Researcher: A binder for this site on a Micrococcales RelE/ParE family toxin, from a type II toxin-antitoxin system, faces exposed hydrophobic side chains mixed with charged and polar groups that are costly to strip of water.

The target sequence is: MTEHKPVQLLDGSSVVLAIVRPSGACDTQEFLRSLNFRFLARYQRYLEYLRDGVLIKSPENFRRLSLPGSAAVVFEIKVDKYRLYIVRFRSAWYATHGRVKPKDNQVNQEIKKALEIFWEGIGDVS

The starting 68-residue minibinder is: DENLTEEQKKQVKIDRSFPWELYDAVVEFIVENAPDSILDNKKPMSASKRYRILYKYYLLYLEDQARQ

Here is the predicted structure of the unmutated complex.
Amino acid sequence: MTEHKPVQLLDGSSVVLAIVRPSGACDTQEFLRSLNFRFLARYQRYLEYLRDGVLIKSPENFRRLSLPGSAAVVFEIKVDKYRLYIVRFRSAWYATHGRVKPKDNQVNQEIKKALEIFWEGIGDVS
Amino acid sequence: DENLTEEQKKQVKIDRSFPWELYDAVVEFIVENAPDSILDNKKPMSASKRYRILYKYYLLYLEDQARQ
């Protein structure tokens, strides 16, 4: 079920990763591959900031979406009309999926989806 | 439209298999060297066109590296 390890989003980085679902799908890579090159380059730049511990301008481009007291904290990276959901867990970042900006009443659903993808993908429930 | 040759079928498979590991360098090279019409957010691309641009600029990137 959890045979698919997270994959590197930046070549050589073990701290900025994307979740691979048990099916083998990597929703984050599919999302990033769908973007025009200008937006893709902006996401790559923000992911490099996360790798390097450089602050992303908040709330304009980066925002915490879940309570900071939980073991896995959901954030969003904002570029234009797009949102990439990424989970901070221990010492690493795990991107889960991206989409066009949701309506306000859908944001909680996206947080739950990000956590579901994250926990299914890393296989660590204990 | 759906009458793909064997070369076209290989090209479609290549589009879906363009190595993620190369995206960092290739996308940066595209942003630095491609015209705004390719970078313009008003013109969404088909997967086939997107791959052709990635492949074209990857070959140009390799040529550029070889000249250094």
């Amino acid at each position: 079920m959890t045979e698919h390890k997270p994959v590197q989003l930046l070549d050589g980085s073990s701290v900025v990763l994307a979740i691979v679902r048990p099916s083998g799908a990597c929703d984050t890579q599919e999302f990033l591959r769908s973007l025009n090159f200008r937006f893709l380059a902006r996401y790559q730049r923000y992911l490099e900031y996360l790798r390097d511990g450089v602050l992303i301008k908040s709330p304009e481009n980066f925002r915490r979406l879940s309570l900071p007291g939980s073991a896995a904290v959901v954030f969003e990276i904002k570029v234009d009309k797009y949102r990439l959901y990424i989970v901070r867990f221990r010492s690493a970042w795990y991107a889960t999926h991206g989409r066009v900006k949701p309506k306000d009443n859908q944001v909680n659903q996206e947080i739950k989806k990000a956590l579901e993808i994250f926990w299914e993908g890393i296989g660590d429930v204990s | 439209d759906e009458n793909l040759t064997e070369e076209q079928k290989k090209q479609v498979k290549i589009d879906r298999s363009f190595p993620w590991e190369l995206y960092d360098a290739v996308v940066e090279f595209i942003v630095e060297n491609a015209p705004d019409s390719i970078l313009d957010n008003k013109k969404p691309m088909s997967a086939s066109k997107r791959y052709r641009i990635l492949y074209k600029y990857y070959l140009l990137y390799l040529e550029d590296q070889a000249r250094q």

Modeller: All structures and binding effects here are predictions from computed interfaces, not measurements.

Researcher: The first trial changes the binder's leucine 54 to valine. What happens?

Modeller: Predicted binding is reduced. Leu54, in the binder's third helix, rests against target Phe37, and the variant has no reliable pose. Valine is probably too short to reach the ring.

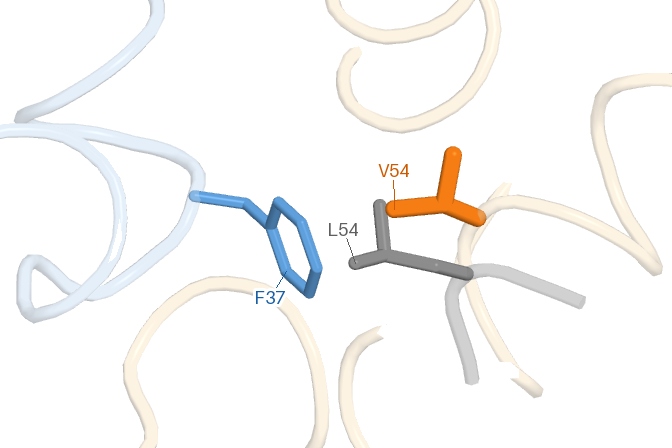
Leucine 54 to valine beside target Phe37, with the old side chain gray, the new one orange and target residues blue. Only one of the repeated predictions is pictured each time, with dashes for its possible hydrogen bonds; the text goes by what most predictions agree on, which may be fewer bonds.

Researcher: What about aspartate 36 to tryptophan with leucine 39 to arginine?

Modeller: The pair is expected to hurt. Both loop residues meet target Arg38, Asp36 through a salt bridge and Leu39 through packing. The new arrangement is uncertain, but removing an acid and adding a positive charge plausibly disfavors that arginine.

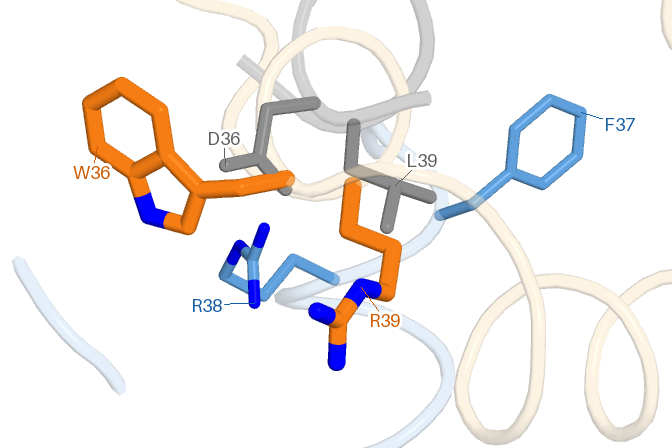
Aspartate 36 to tryptophan and leucine 39 to arginine, overlaid on the earlier pose near target Phe37 and Arg38.

Researcher: Tryptophan 20 to histidine, with valine 27 to leucine?

Modeller: Predicted affinity falls. In the binder's second helix, Trp20 lies against target Leu9, Gln29, Leu32 and Arg33 and hydrogen-bonds to Leu9's backbone. Binder Val27 touches target Leu40, Ala41 and Gln44. The variant cannot be placed confidently, and either substitution could be responsible.

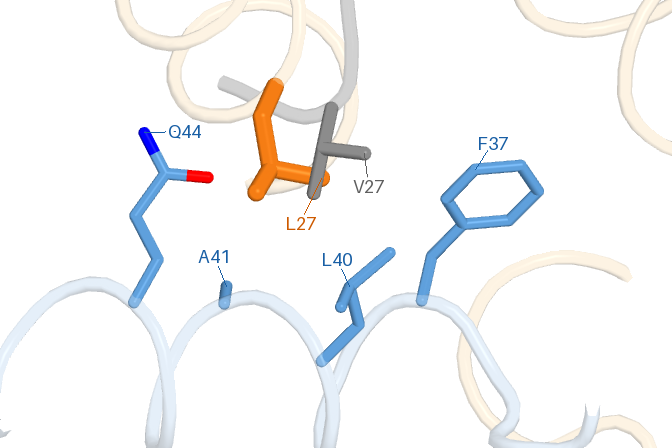
Valine 27 to leucine near target Phe37, Leu40, Ala41 and Gln44.

Researcher: Tyrosine 23 to aspartate and leucine 39 to aspartate?

Modeller: This underperforms in silico. Binder Tyr23 covers target Arg33 and Leu40, while binder Leu39 leans on target Arg38. No dependable pose emerges, but acids apparently cannot replace that packing, even beside arginines.

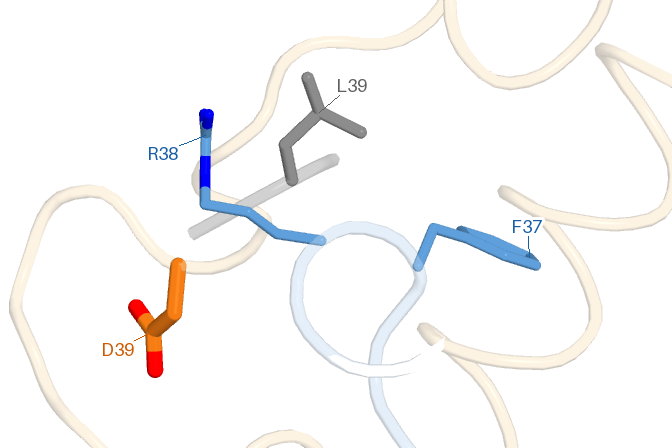
Leucine 39 to aspartate, overlaid on the earlier pose near target Phe37 and Arg38.

Researcher: Alanine 25 to lysine, with valine 27 to threonine?

Modeller: Predicted binding is improved, making this the current lead. Binder Ala25 has no steady partner, whereas lysine forms a salt bridge with target Asp11. Threonine keeps valine's packing and adds a hydrogen bond to target Gln44. Either could supply the gain.

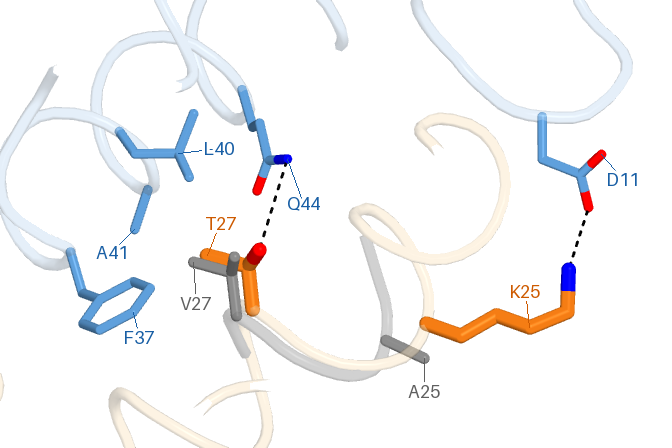
Alanine 25 to lysine and valine 27 to threonine near target Asp11, Leu40, Ala41 and Gln44.

Researcher: Tryptophan 20 to leucine and lysine 42 to tyrosine?

Modeller: Predicted affinity falls sharply. Binder Lys42 is a loop residue without a steady contact, so suspicion rests on losing tryptophan's broad ring and hydrogen bond. With paired substitutions and an unresolved pose, that remains an inference.

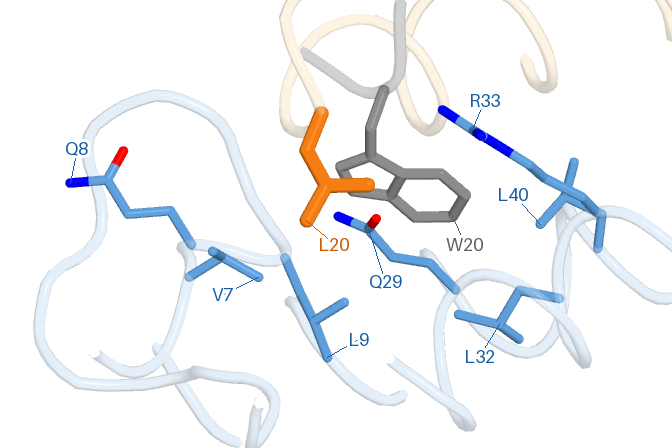
Tryptophan 20 to leucine, overlaid on the earlier pose near target Leu9, Gln29, Leu32 and Arg33.

Researcher: And tryptophan 20 to aspartate alone?

Modeller: That is expected to be a weaker binder. Its placement is uncertain, but a small charged group seems a poor replacement for a ring lying against target Leu9 and Leu32.

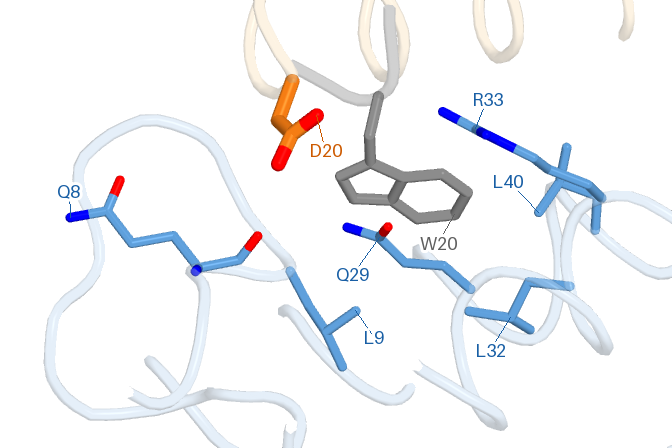
Tryptophan 20 to aspartate, overlaid on the earlier pose near target Leu9, Gln29, Leu32 and Arg33.

Researcher: Lysine 25 to arginine, with arginine 50 to glutamate?

Modeller: Predicted binding is reduced. From the third helix, binder Arg50 hydrogen-bonds to the backbone of target Arg33 and Leu35 and lies against Phe37. Glutamate cannot donate those bonds, while position 25 keeps its charge. That points to position 50, though no trustworthy pose confirms it.

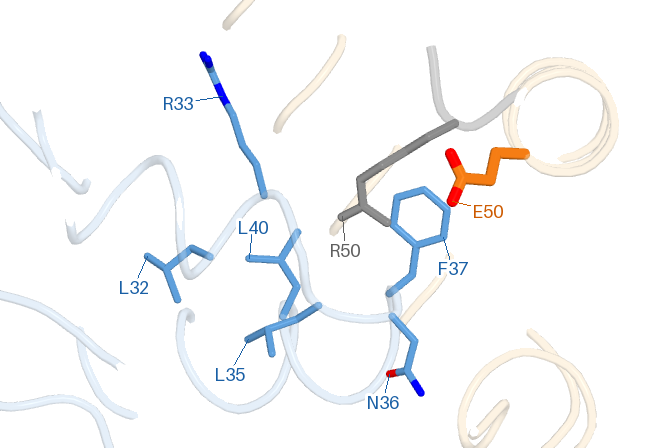
Arginine 50 to glutamate, overlaid on the earlier pose near target Arg33, Leu35 and Phe37.

Researcher: Aspartate 24 to valine and threonine 27 to valine?

Modeller: This outperforms in silico and becomes the current lead. Binder position 24 trades contacts with target Leu10 and Asp11 for packing against Gln44. The restored binder Val27 gives up threonine's hydrogen bond and touches target Phe37 and Leu40. Removing an acid near target Asp11 may help, but contacts also change elsewhere, with binder Gln11 now bonding to target Arg33's backbone.

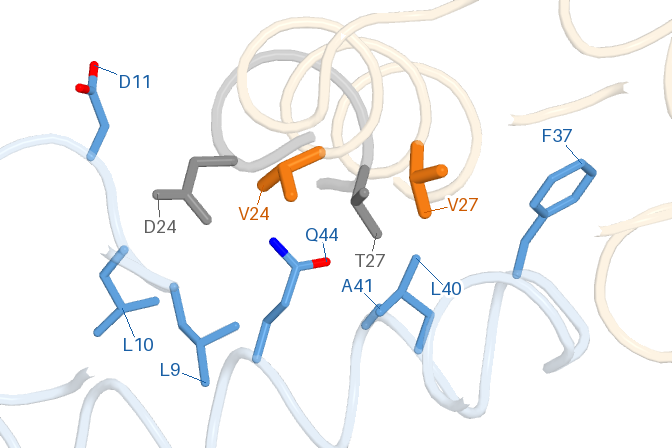
Aspartate 24 to valine and threonine 27 to valine near target Asp11, Phe37, Leu40 and Gln44.

Researcher: What does asparagine 41 to proline do?

Modeller: Predicted affinity rises greatly, and the proline is carried forward. Binder Asn41 only grazes target Asn36, whereas proline nestles against both Asn36 and Phe39. The backbone of binder Leu39 also gains a hydrogen bond to target Asn36. Proline's ring probably adds nonpolar contact while stiffening the loop, outweighing a lost salt bridge between binder Asp40 and target Arg38.

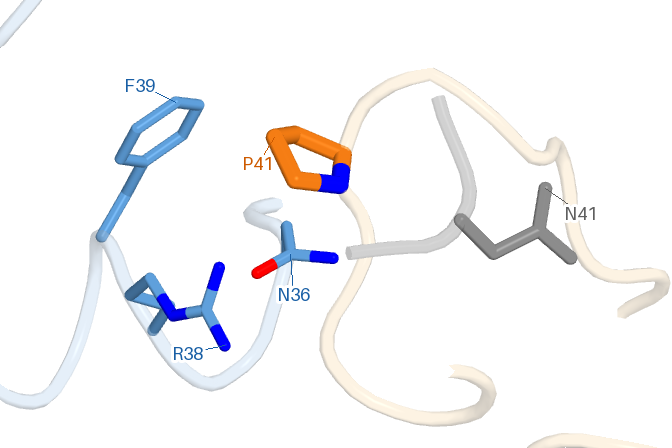
Asparagine 41 to proline near target Asn36, Arg38 and Phe39, with the old binder overlaid on the new pose.

Researcher: Leucine 4 to proline, with lysine 25 to phenylalanine?

Modeller: These are expected to hurt badly. Before and after, binder position 4 has no steady contact and position 25 only skims target Asp11, so local contacts explain little. Elsewhere, binder Gln11 and Val12 lose their hold on target Arg33 and Glu30.

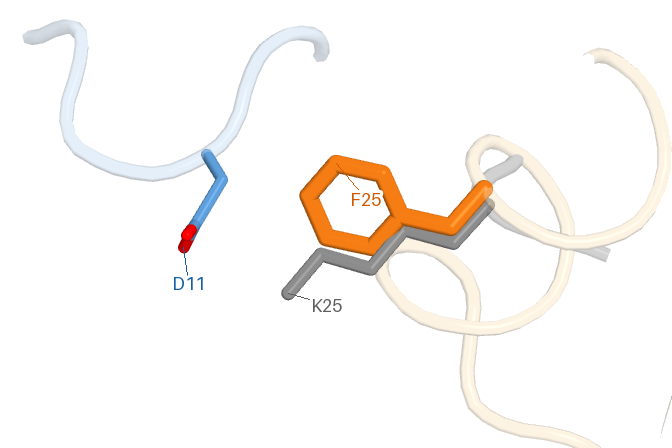
Lysine 25 to phenylalanine near target Asp11.

Researcher: Phenylalanine 18 to leucine and arginine 50 to aspartate?

Modeller: Predicted binding is greatly reduced. Binder position 18 keeps its backbone bond to target Arg33. Aspartate engages target Asn36, Phe37 and Arg38, but arginine's bonds to the target backbone vanish and the binder shifts. Even a new salt bridge apparently cannot compensate.

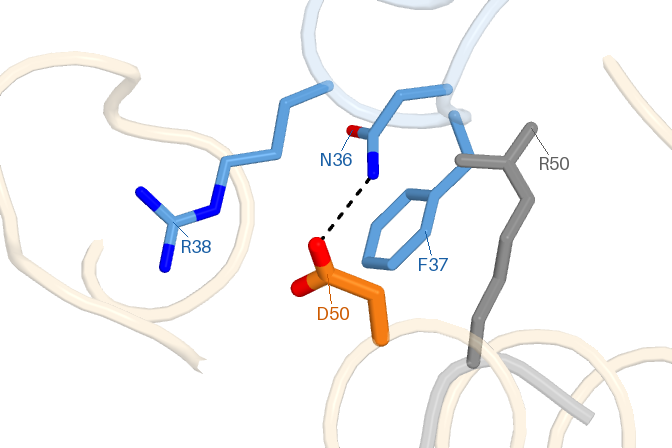
Arginine 50 to aspartate near target Asn36, Phe37 and Arg38, with the old binder overlaid on the new pose.

Researcher: Phenylalanine 18 to tyrosine, with isoleucine 30 to tyrosine?

Modeller: This is expected to be a much weaker binder. Position 18 still bonds to target Arg33, and position 30 still meets target Phe37. However, binder Gln11, Asp36 and Leu39 lose polar links to the target. The added bulk may disturb the fit.

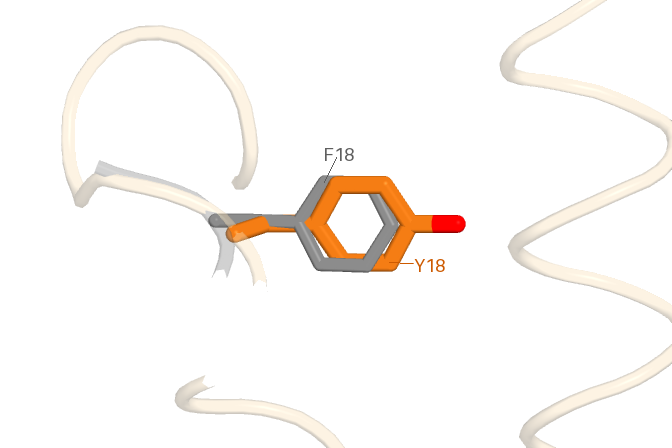
Phenylalanine 18 to tyrosine, with no target residue close enough to draw.

Researcher: Arginine 50 to glutamate by itself?

Modeller: Predicted affinity falls steeply. Glutamate touches target Asn36 and Phe37, but the bonds to the backbone of Arg33 and Leu35 disappear and the pose moves. This isolates position 50, suggesting that arginine's hydrogen-bond donors hold the binder in register.

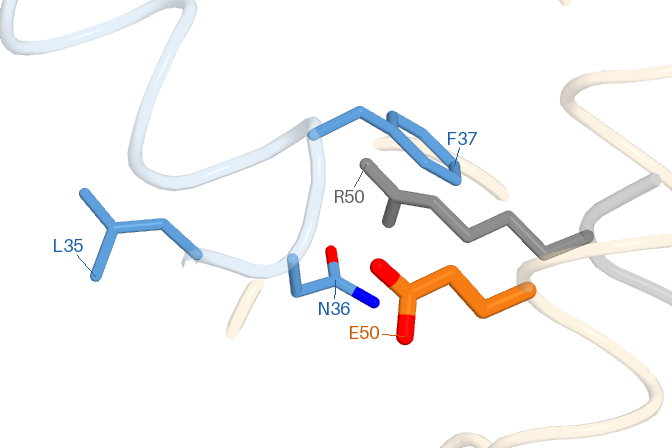
Arginine 50 to glutamate near target Leu35, Asn36 and Phe37, with the old binder overlaid on the new pose.

Researcher: Glutamate 21 to proline and valine 31 to leucine?

Modeller: The variant underperforms in silico. Proline removes a like-charge contact with target Asp11, while binder position 31 keeps target Phe37 and exchanges Ala41 for Arg38. Proline's backbone constraint or leucine's size may outweigh the electrostatic relief.

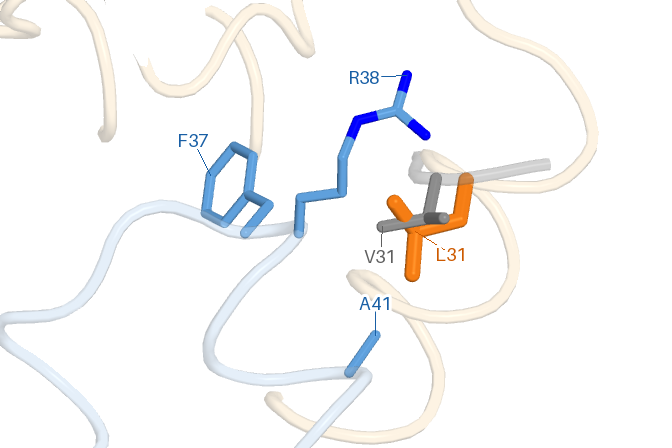
Valine 31 to leucine near target Phe37, Arg38 and Ala41.

Researcher: Tryptophan 20 to tyrosine, with leucine 62 to lysine?

Modeller: Predicted binding is essentially unchanged, so the current lead stays. Tyrosine keeps tryptophan's packing partners and hydrogen-bonds to target Gln44 instead of Leu9. Binder position 62 has no steady contact either way. Another large aromatic ring thus seems acceptable at position 20.

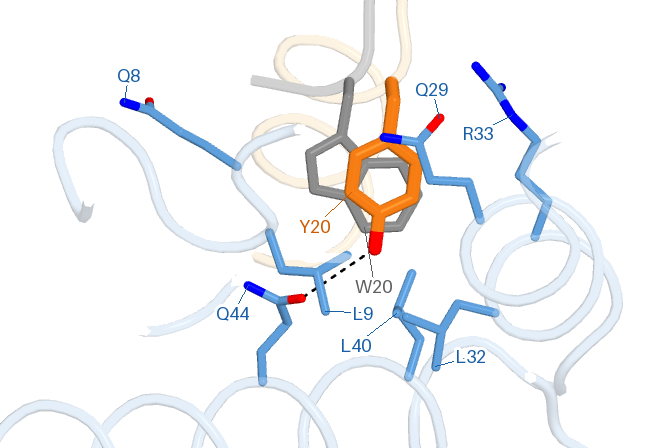
Tryptophan 20 to tyrosine near target Leu9, Gln29, Leu32, Arg33 and Gln44.

Researcher: Aspartate 15 to alanine and glutamate 21 to serine?

Modeller: Together they are expected to help greatly, and both join the current lead. Serine removes a negative charge beside target Asp11, plausibly easing repulsion. Position 15, in the binder's first helix, loses its backbone bond to target Arg33, while binder Tyr23 gains a bond to that arginine's backbone and binder Ile38 meets target Phe37. Neither substitution can be credited alone.

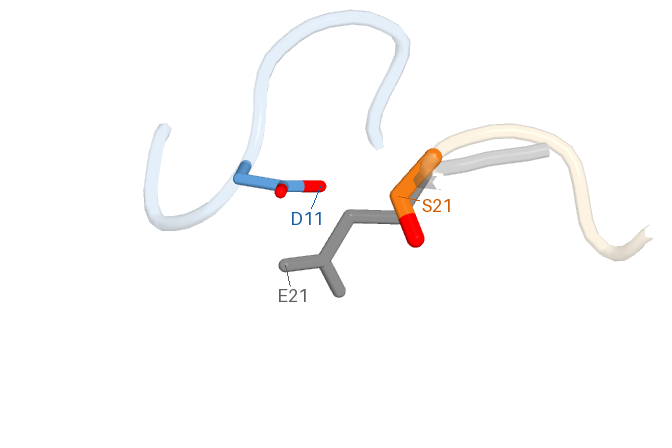
Glutamate 21 to serine near target Asp11.

Researcher: Arginine 16 to glutamate, with arginine 50 to leucine?

Modeller: Predicted affinity falls. Binder position 16 merely brushes target Arg33 in either form. Leucine retains target Phe37 but loses the Ser34 contact and the bond to Arg33's backbone, suggesting that packing alone is insufficient here.

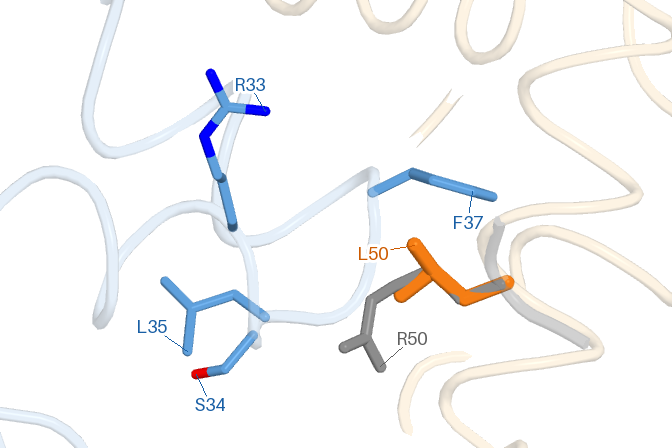
Arginine 50 to leucine near target Arg33, Ser34, Leu35 and Phe37.

Researcher: Isoleucine 30 to leucine and aspartate 40 to serine?

Modeller: Predicted binding is reduced. Leucine still touches target Phe37, and binder position 40 stays peripheral. Yet binder Val31, Leu39 and Pro41 lose contacts with target Phe37, Asn36 and Phe39, respectively, perhaps because helix and loop settle differently.

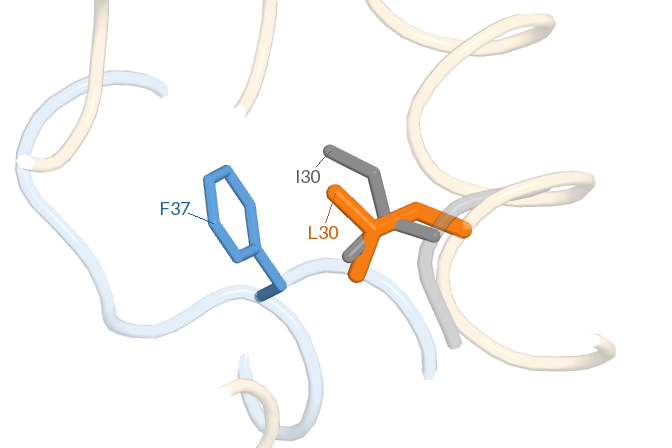
Isoleucine 30 to leucine beside target Phe37.

Researcher: Which design ranks highest overall?

Modeller: The current lead, which is expected to be a much stronger binder than the start. It carries aspartate 15 to alanine, glutamate 21 to serine, aspartate 24 to valine, alanine 25 to lysine and asparagine 41 to proline, and its interface is modelled with confidence.

Its sequence is: DENLTEEQKKQVKIARSFPWSLYVKVVEFIVENAPDSILDPKKPMSASKRYRILYKYYLLYLEDQARQ

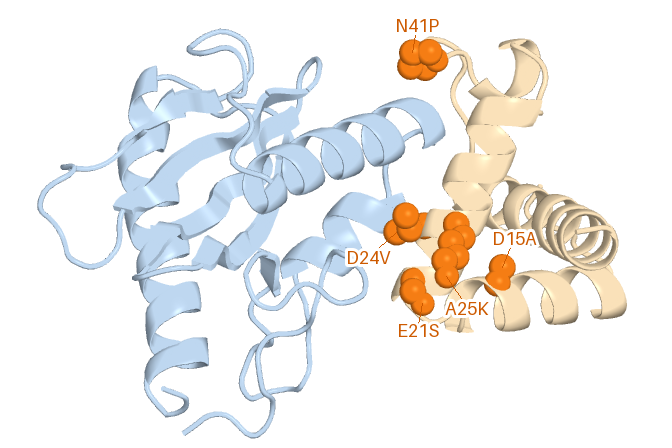
The final complex, with the target pale blue, the binder pale orange and side chains that differ from the start as orange spheres.

Researcher: What does this target want from a binder?

Modeller: The predictions favor surrounding target Phe37 with aliphatic side chains, here binder Val27, Ile30, Val31, Ile38, Ile53 and Leu54. They favor a large aromatic at binder position 20, with Tyr23 and Arg50 donating hydrogen bonds to target Arg33's backbone. In the binder's loop, Pro41 suits target Asn36 and Phe39, while binder Asp36 and Leu39 hold target Arg38. Near target Asp11, the preferred designs have lysine at binder position 25 and neutral residues at 21 and 24, though those preferences come from paired substitutions. The predictions argue against shortening binder Leu54, placing small or nonaromatic residues at 20, and replacing Arg50 with an acid or a purely hydrophobic side chain.